The target is a BON domain protein from Planctomycetia: MVLGKPVPDKTLLRSVTQKISQRSGGSGSKVVASVNGGVVTLTGVLGQEYQRRPLLSSMSGISGVRRTVDQMTVAPPKKREQ

The starting antibody Fv, with heavy (HC) and light (LC) chains each numbered sequentially: VH: EVQLQQSGVELVRAGSSVKMSCKASGYTFTNHEMNWVKQRPGQGLEWIGYNQPRSGLAAYNEKFKGKTTLTVDKSSSTAYMQLRSLTSEDSAVYFCARTVVKGPLFYFAYWGQGTTLTVSS VL: DIQMTQIPSSLSASLGDRVSISCRASQDISKFLNWYQQKPDGTIKLLIYFASTLQSGVPSRFSGSGSGTDYSLTISNLEQEDIATYFCQQSYGKTETFGGGTKLEIK

Structure prediction before any mutation:
Amino acid sequence: MVLGKPVPDKTLLRSVTQKISQRSGGSGSKVVASVNGGVVTLTGVLGQEYQRRPLLSSMSGISGVRRTVDQMTVAPPKKREQ
Amino acid sequence: EVQLQQSGVELVRAGSSVKMSCKASGYTFTNHEMNWVKQRPGQGLEWIGYNQPRSGLAAYNEKFKGKTTLTVDKSSSTAYMQLRSLTSEDSAVYFCARTVVKGPLFYFAYWGQGTTLTVSS
Amino acid sequence: DIQMTQIPSSLSASLGDRVSISCRASQDISKFLNWYQQKPDGTIKLLIYFASTLQSGVPSRFSGSGSGTDYSLTISNLEQEDIATYFCQQSYGKTETFGGGTKLEIK
């Protein structure tokens, strides 16, 4: 086993999923992560656009992340936006 | 067809700033990262960094963090690179290049034609 | 950063020759290695990604191989249009890095 090695995808997915919960939990967001070879792909729906940048920035700090791919959309505005 | 059209030749004085552009067409601009690459005369390629156009976030090669600012304008599908405090070391051809992501792979399948910058003292 | 050492820096060969260009990474990059061609007019295109996968539209006389730290690009049956500078590039690390380039001349 190579200890100077890539983080296993399942381990990385766990770390990423925890960070997503911290950054978007309870906000109506339905963000889903998948991991392949250190590439983290984020899909699904952010509750609010302002959550996008902090969430993406936090992914780069996770050990084992080589790249983050942003495929998230933002929830439509609620009926009463005024 | 994916096309990346870069702005024209720049001749500028040392100490000033320059902003060059890369206009993208033939794909959904916000779905793909835009990279920038420096090539000094007779030398190899250096990766500068990229923008994620949907978020506007930029990631930089540490070597270029104090020198460059990478931005995008989503409405015009255009990426920009600004270089500041120009010196002769900044004289180079600068390319934009779009990332393709395929599973764990990422590579630059689409390149602009390059923008030549000459910095005079 | 992962350093990429590319040899030779220049190469002179005859039409029809078979040539190889070497690229070594300072650490295992798990085949996350791409090859690019820069024509004399300065235009750049992708030849190969993932060490050995040929990009669409690239002639089959180009091939790539390698694993771990050692990689190569081979051009068989050299043609005039192959006059170019060739670069390897690793995409394993967070910082993309290129080899120093190999200038190919026909002679």

All structures and binding outcomes here are computational predictions, and none has been measured.

In the first round, HC Pro104→Gly replaces a CDR-H3 residue that rests against target Asn36 and hydrogen-bonds through its backbone to Arg66. Is predicted binding an improvement or a regression over the baseline, the best design so far?

A large regression. No reliable pose emerges. Proline's ring restricts the backbone, and flexible glycine probably fails to hold the loop in shape.

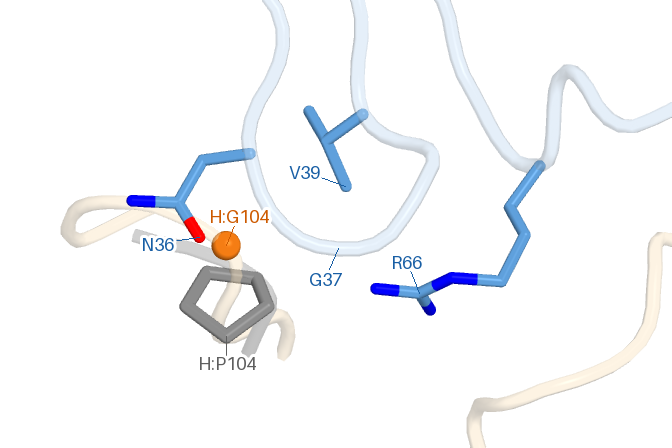
HC Pro104→Gly near target Asn36 and Arg66, with the old side chain gray, the new one orange and target residues blue. Each close-up shows one of several predicted models, with close polar atoms joined by dashes; the text follows the consensus of the predictions, so the two can differ.

HC Phe106, also in CDR-H3, lies against target Val39, Arg66 and Arg67. Does HC Phe106→Asp make the binder less effective in the prediction?

Yes, much less, and its placement becomes uncertain. Although aspartate complements arginine's charge, it likely cannot replace the broad surface of an aromatic ring.

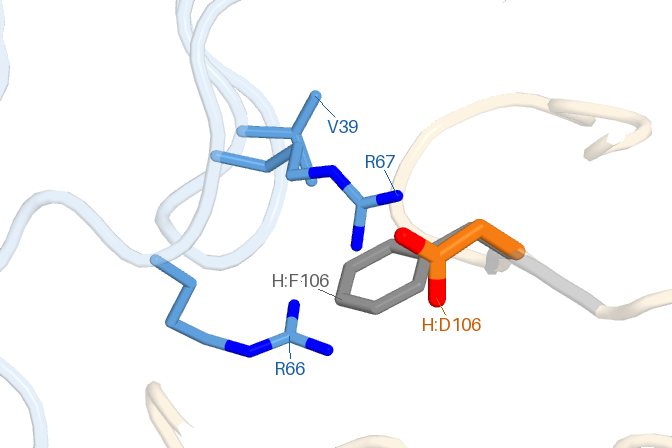
HC Phe106→Asp with target Val39, Arg66 and Arg67.

LC Gly93 in CDR-L3 has no consistent contact with the target. What is the predicted binding consequence of LC Gly93→Asn?

Enhanced binding, and this variant becomes the baseline. Asparagine makes no lasting contact either, so the contacts do not explain the gain.

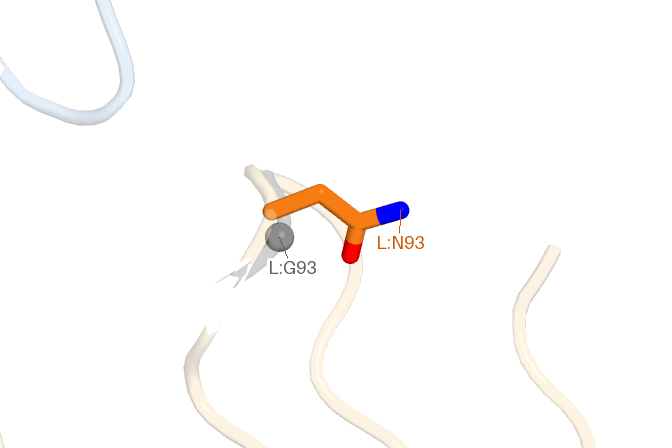
LC Gly93→Asn, with no target residue near enough to draw.

LC Ser91→Ile + LC Glu96→Asp alters CDR-L3, where the serine's backbone hydrogen-bonds to target Arg66 and the glutamate forms a salt bridge with Arg67. Is modelled binding better or worse than the baseline's?

Better, and both changes are carried forward. The two interactions persist, while HC Phe106 loses touch with target Val39. A backbone bond can survive a side-chain swap and aspartate keeps the negative charge, which may explain the tolerance. Neither change can be credited alone for the gain.

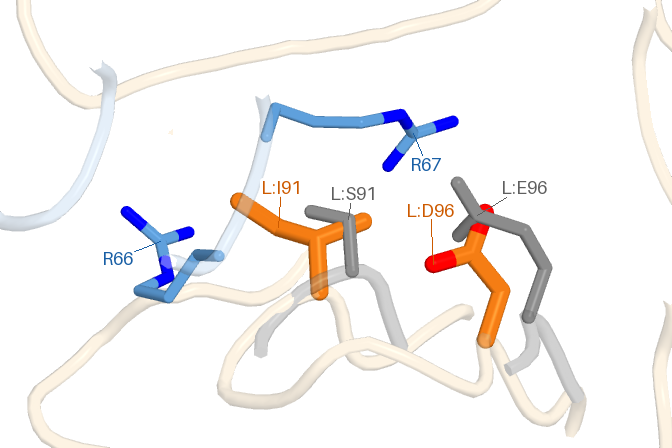
LC Ser91→Ile + LC Glu96→Asp with target Arg66 and Arg67.

HC Arg54 in CDR-H2 presses against target Arg52, despite their like charges, and hydrogen-bonds to the Asp70 backbone. HC Phe108 in CDR-H3 grazes target Arg67. Is HC Arg54→Leu + HC Phe108→Ile expected to weaken binding?

Yes, greatly. Leucine contacts target Arg52 and Asp70 without the hydrogen bond, isoleucine has no stable contact, and HC Phe106 regains target Val39. The lost bond may outweigh the relief from repulsion, though either change could be responsible.

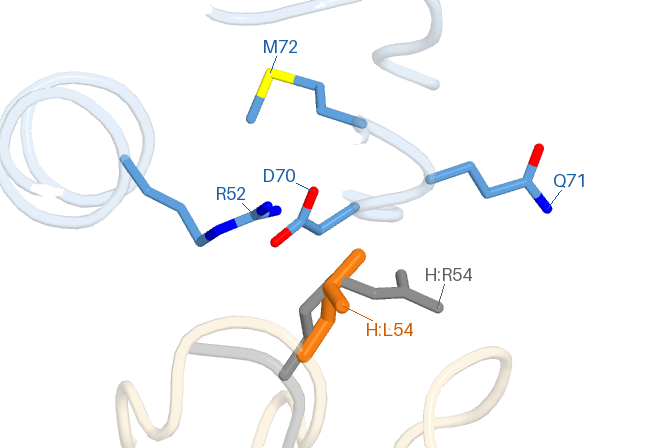
HC Arg54→Leu with target Arg52 and Asp70.

HC Val101 in CDR-H3 sits against target Val69, and the backbone of LC Tyr92 in CDR-L3 hydrogen-bonds to target Arg66. What does HC Val101→Ile + LC Tyr92→Glu do to computed binding?

It reduces it sharply, leaving no dependable pose. One change adds bulk at a nonpolar contact and the other trades a ring for a charge, but this round cannot separate their effects.

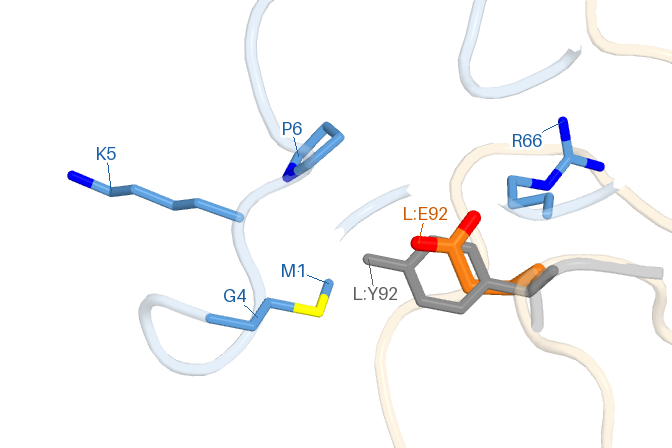
LC Tyr92→Glu with target Lys5, Pro6 and Arg66.

HC Ser55 in CDR-H2 touches target Arg52 and makes a backbone hydrogen bond to Arg53. HC Pro104 meets target Asn36 and Gly37 and bonds to Arg66. Is HC Ser55→Gln + HC Pro104→Gln a predicted improvement or regression?

A large regression, with no convincing pose. Losing proline's rigidity is again a plausible cause, and a longer side chain at HC 55 might also crowd the target helix.

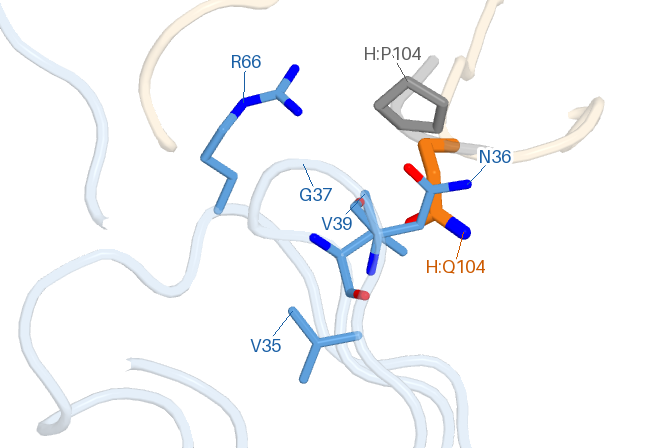
HC Pro104→Gln with target Asn36, Gly37 and Arg66.

Does LC Tyr92→Glu alone, at the residue whose backbone bonds to target Arg66, make modelled binding less effective?

Yes, far less. The bond survives, but the binder shifts on the target. Tyrosine's side chain may help position the loop in a way glutamate cannot. This change could by itself account for the earlier paired result, leaving HC Val101→Ile unresolved.

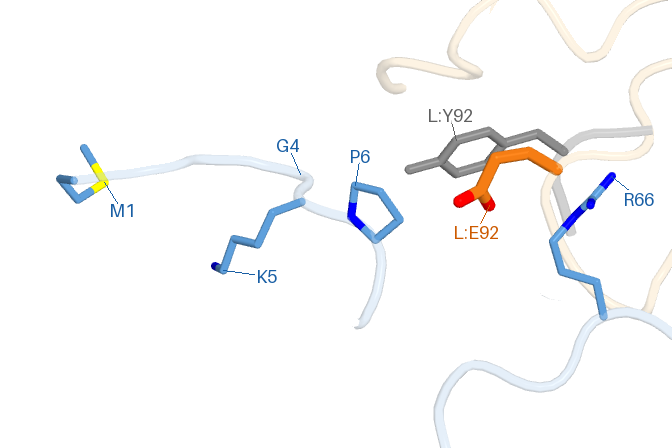
LC Tyr92→Glu with target Gly4, Lys5, Pro6 and Arg66.

LC Phe32 in CDR-L1 leans on target Arg66. How does LC Phe32→Ile affect predicted binding?

It reduces it. Isoleucine only brushes Arg66, and HC Glu33 in CDR-H1 stops packing against target Arg67. A flat ring probably covers arginine better than a branched chain does.

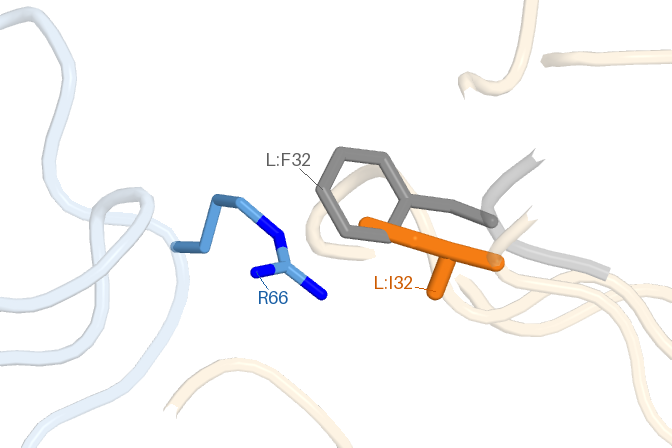
LC Phe32→Ile with target Arg66.

HC Ser55→Leu + LC Tyr92→Phe replaces the serine beside target Arg52 and Arg53 and the tyrosine whose backbone bonds to Arg66. Does computed binding improve or regress?

It regresses severely, and the pose is unresolved. Leucine may be too large beside the helix, or tyrosine's hydroxyl may matter. The pairing leaves both possibilities open.

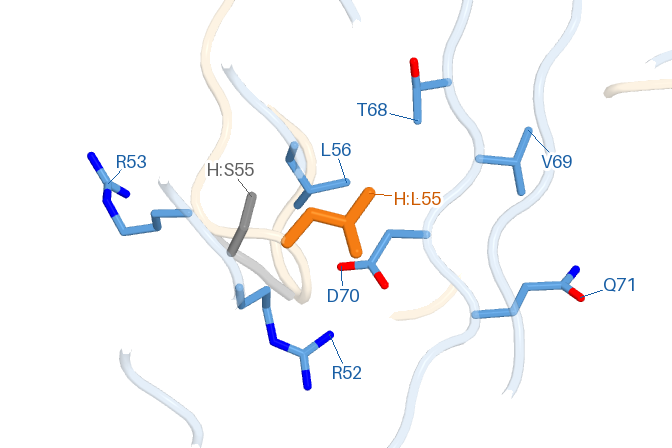
HC Ser55→Leu with target Arg52, Arg53 and Leu56.

HC Gly103 in CDR-H3 lightly touches target Asn36 and Val39. Is HC Gly103→Leu predicted to make the binder less effective?

Yes, much less. Leucine and HC Phe106 both reach target Val39, and the HC Gly56 backbone gains a hydrogen bond to target Arg53. However, HC Glu33 loses its packing against target Arg67, as does HC Val101 against target Val69. The added bulk seems to disturb the fit along that strand.

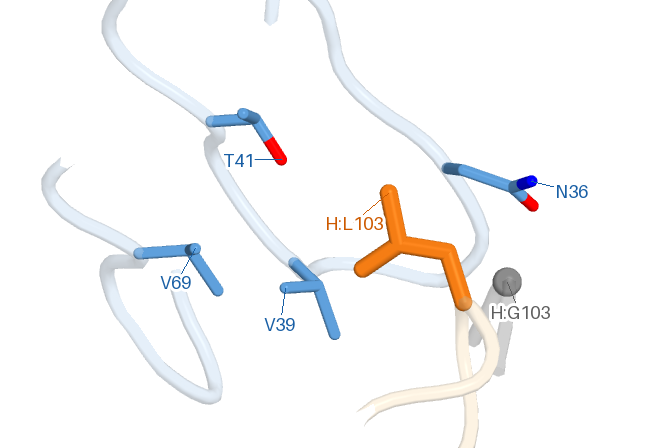
HC Gly103→Leu with target Asn36, Val39 and Val69.

HC Leu57 in CDR-H2 nestles against target Arg53 and Leu56, while HC Pro104 contacts target Asn36, Gly37 and Arg66. What binding consequence is expected from HC Leu57→Gln + HC Pro104→Phe?

Greatly reduced binding, without a trustworthy pose. Polar glutamine may suit target Leu56 poorly, but the simultaneous loss of proline obscures its effect.

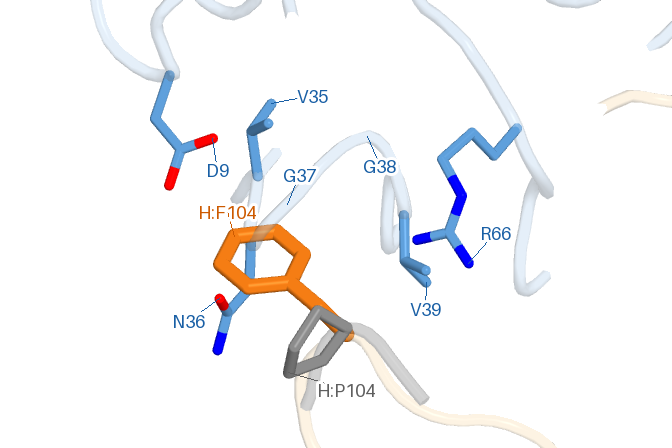
HC Pro104→Phe with target Asn36, Gly37 and Arg66.

Is HC Pro104→Phe alone, at that same contact with target Asn36, Gly37 and Arg66, an improvement or a regression in modelled binding?

A large regression, again with no settled pose, so the previous round says little about HC Leu57. Small, polar and aromatic replacements all accompany steep declines, suggesting that proline's particular shape and backbone constraint matter.

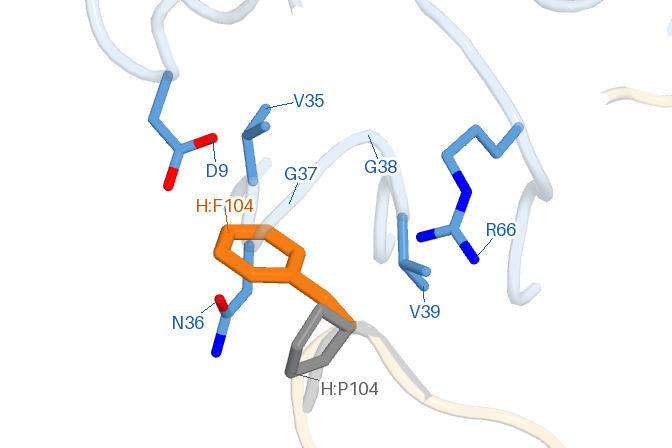
HC Pro104→Phe with target Val35, Asn36, Gly37 and Arg66.

HC Gln52 in CDR-H2 hydrogen-bonds to the backbone of target Thr68. Does HC Gln52→Val lower predicted binding?

Yes, steeply. Valine merely skims target Leu56 and Asp70, and a new backbone bond from HC Gly56 to target Arg53 does not compensate. Glutamine's reach and polar tip are probably what let it engage the strand.

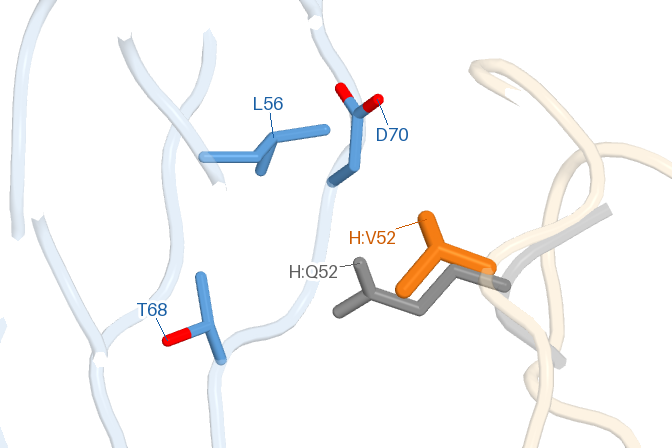
HC Gln52→Val with target Leu56, Thr68 and Asp70.

HC Gln52→Thr + HC Ser55→Tyr replaces both the glutamine bonded to target Thr68 and the serine beside Arg52 and Arg53. What happens to computed binding?

It is reduced. The binder adopts a different pose, with tyrosine against target Thr17 and threonine making no persistent contact. Threonine may be too short and tyrosine too bulky for the original arrangement, though their effects are not separated.

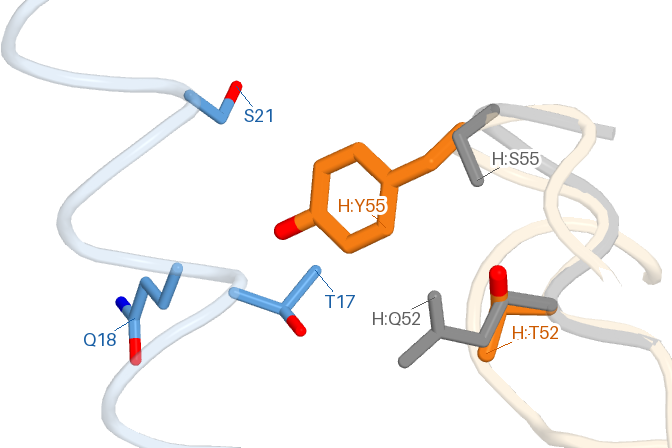
HC Gln52→Thr + HC Ser55→Tyr with target Thr17, Gln18 and Ser21.

HC Arg54→Gly + HC Val101→Tyr replaces the arginine touching target Arg52 and Asp70 and the valine touching Val69. Is predicted binding an improvement or a regression over the baseline?

A large regression. The pose shifts, tyrosine lands on target Thr11 and Arg14, and glycine holds no contact. HC Ser55 loses target Arg52 and Arg53, and HC Glu33 no longer packs against target Arg67. Removing an anchor while enlarging a small contact plausibly unseats the binder, but neither change is isolated.

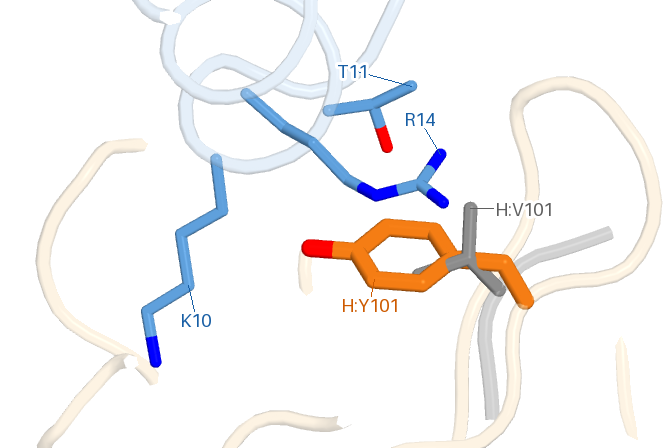
HC Val101→Tyr with target Lys10, Thr11 and Arg14.

The best design overall carries LC Ser91→Ile + LC Gly93→Asn + LC Glu96→Asp. It is predicted to bind far better than the start, with moderate confidence in the modelled interface.

Its sequence is: VH: EVQLQQSGVELVRAGSSVKMSCKASGYTFTNHEMNWVKQRPGQGLEWIGYNQPRSGLAAYNEKFKGKTTLTVDKSSSTAYMQLRSLTSEDSAVYFCARTVVKGPLFYFAYWGQGTTLTVSS VL: DIQMTQIPSSLSASLGDRVSISCRASQDISKFLNWYQQKPDGTIKLLIYFASTLQSGVPSRFSGSGSGTDYSLTISNLEQEDIATYFCQQIYNKTDTFGGGTKLEIK

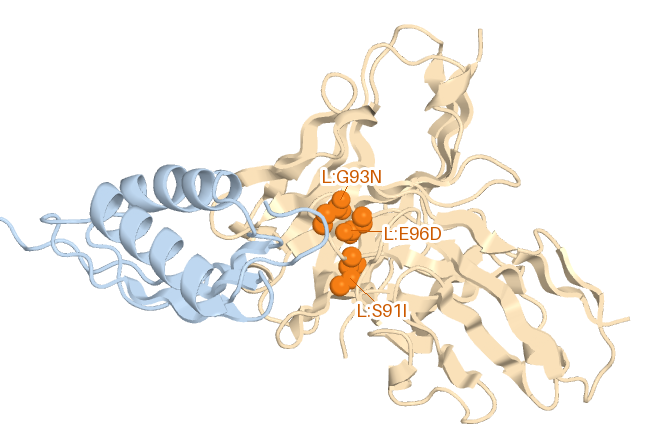
The final complex, with the target pale blue, the binder pale orange and side chains that differ from the start as orange spheres.

The predictions favor a binder that surrounds target Arg66 and Arg67. Arg66 takes aromatic packing from LC Phe32 and HC Phe106, contact from LC Lys94, and backbone hydrogen bonds from HC Pro104, LC Ile91 and LC Tyr92. Arg67 takes the rings of HC Tyr50 and HC Phe106 and salt bridges from HC Glu33 and LC Asp96. The favored CDR-L3 has isoleucine at 91, asparagine at 93 and aspartate at 96, although the contacts do not reveal why.

Farther along, the models favor long hydrogen-bonding side chains, HC Gln52 and HC Arg54, reaching the backbone of target Thr68 and Asp70. They retain small HC Ser55 and nonpolar HC Leu57 against the target helix, and HC Val101 against target Val69, but changes at HC 54, 55, 57 and 101 appear only in pairs, so those preferences are tentative.

The predictions argue against replacing HC Pro104, adding bulk at HC Gly103 or shortening HC Gln52. They also disfavor trading the rings around Arg66 for acidic or branched side chains, even where an opposite charge looks inviting.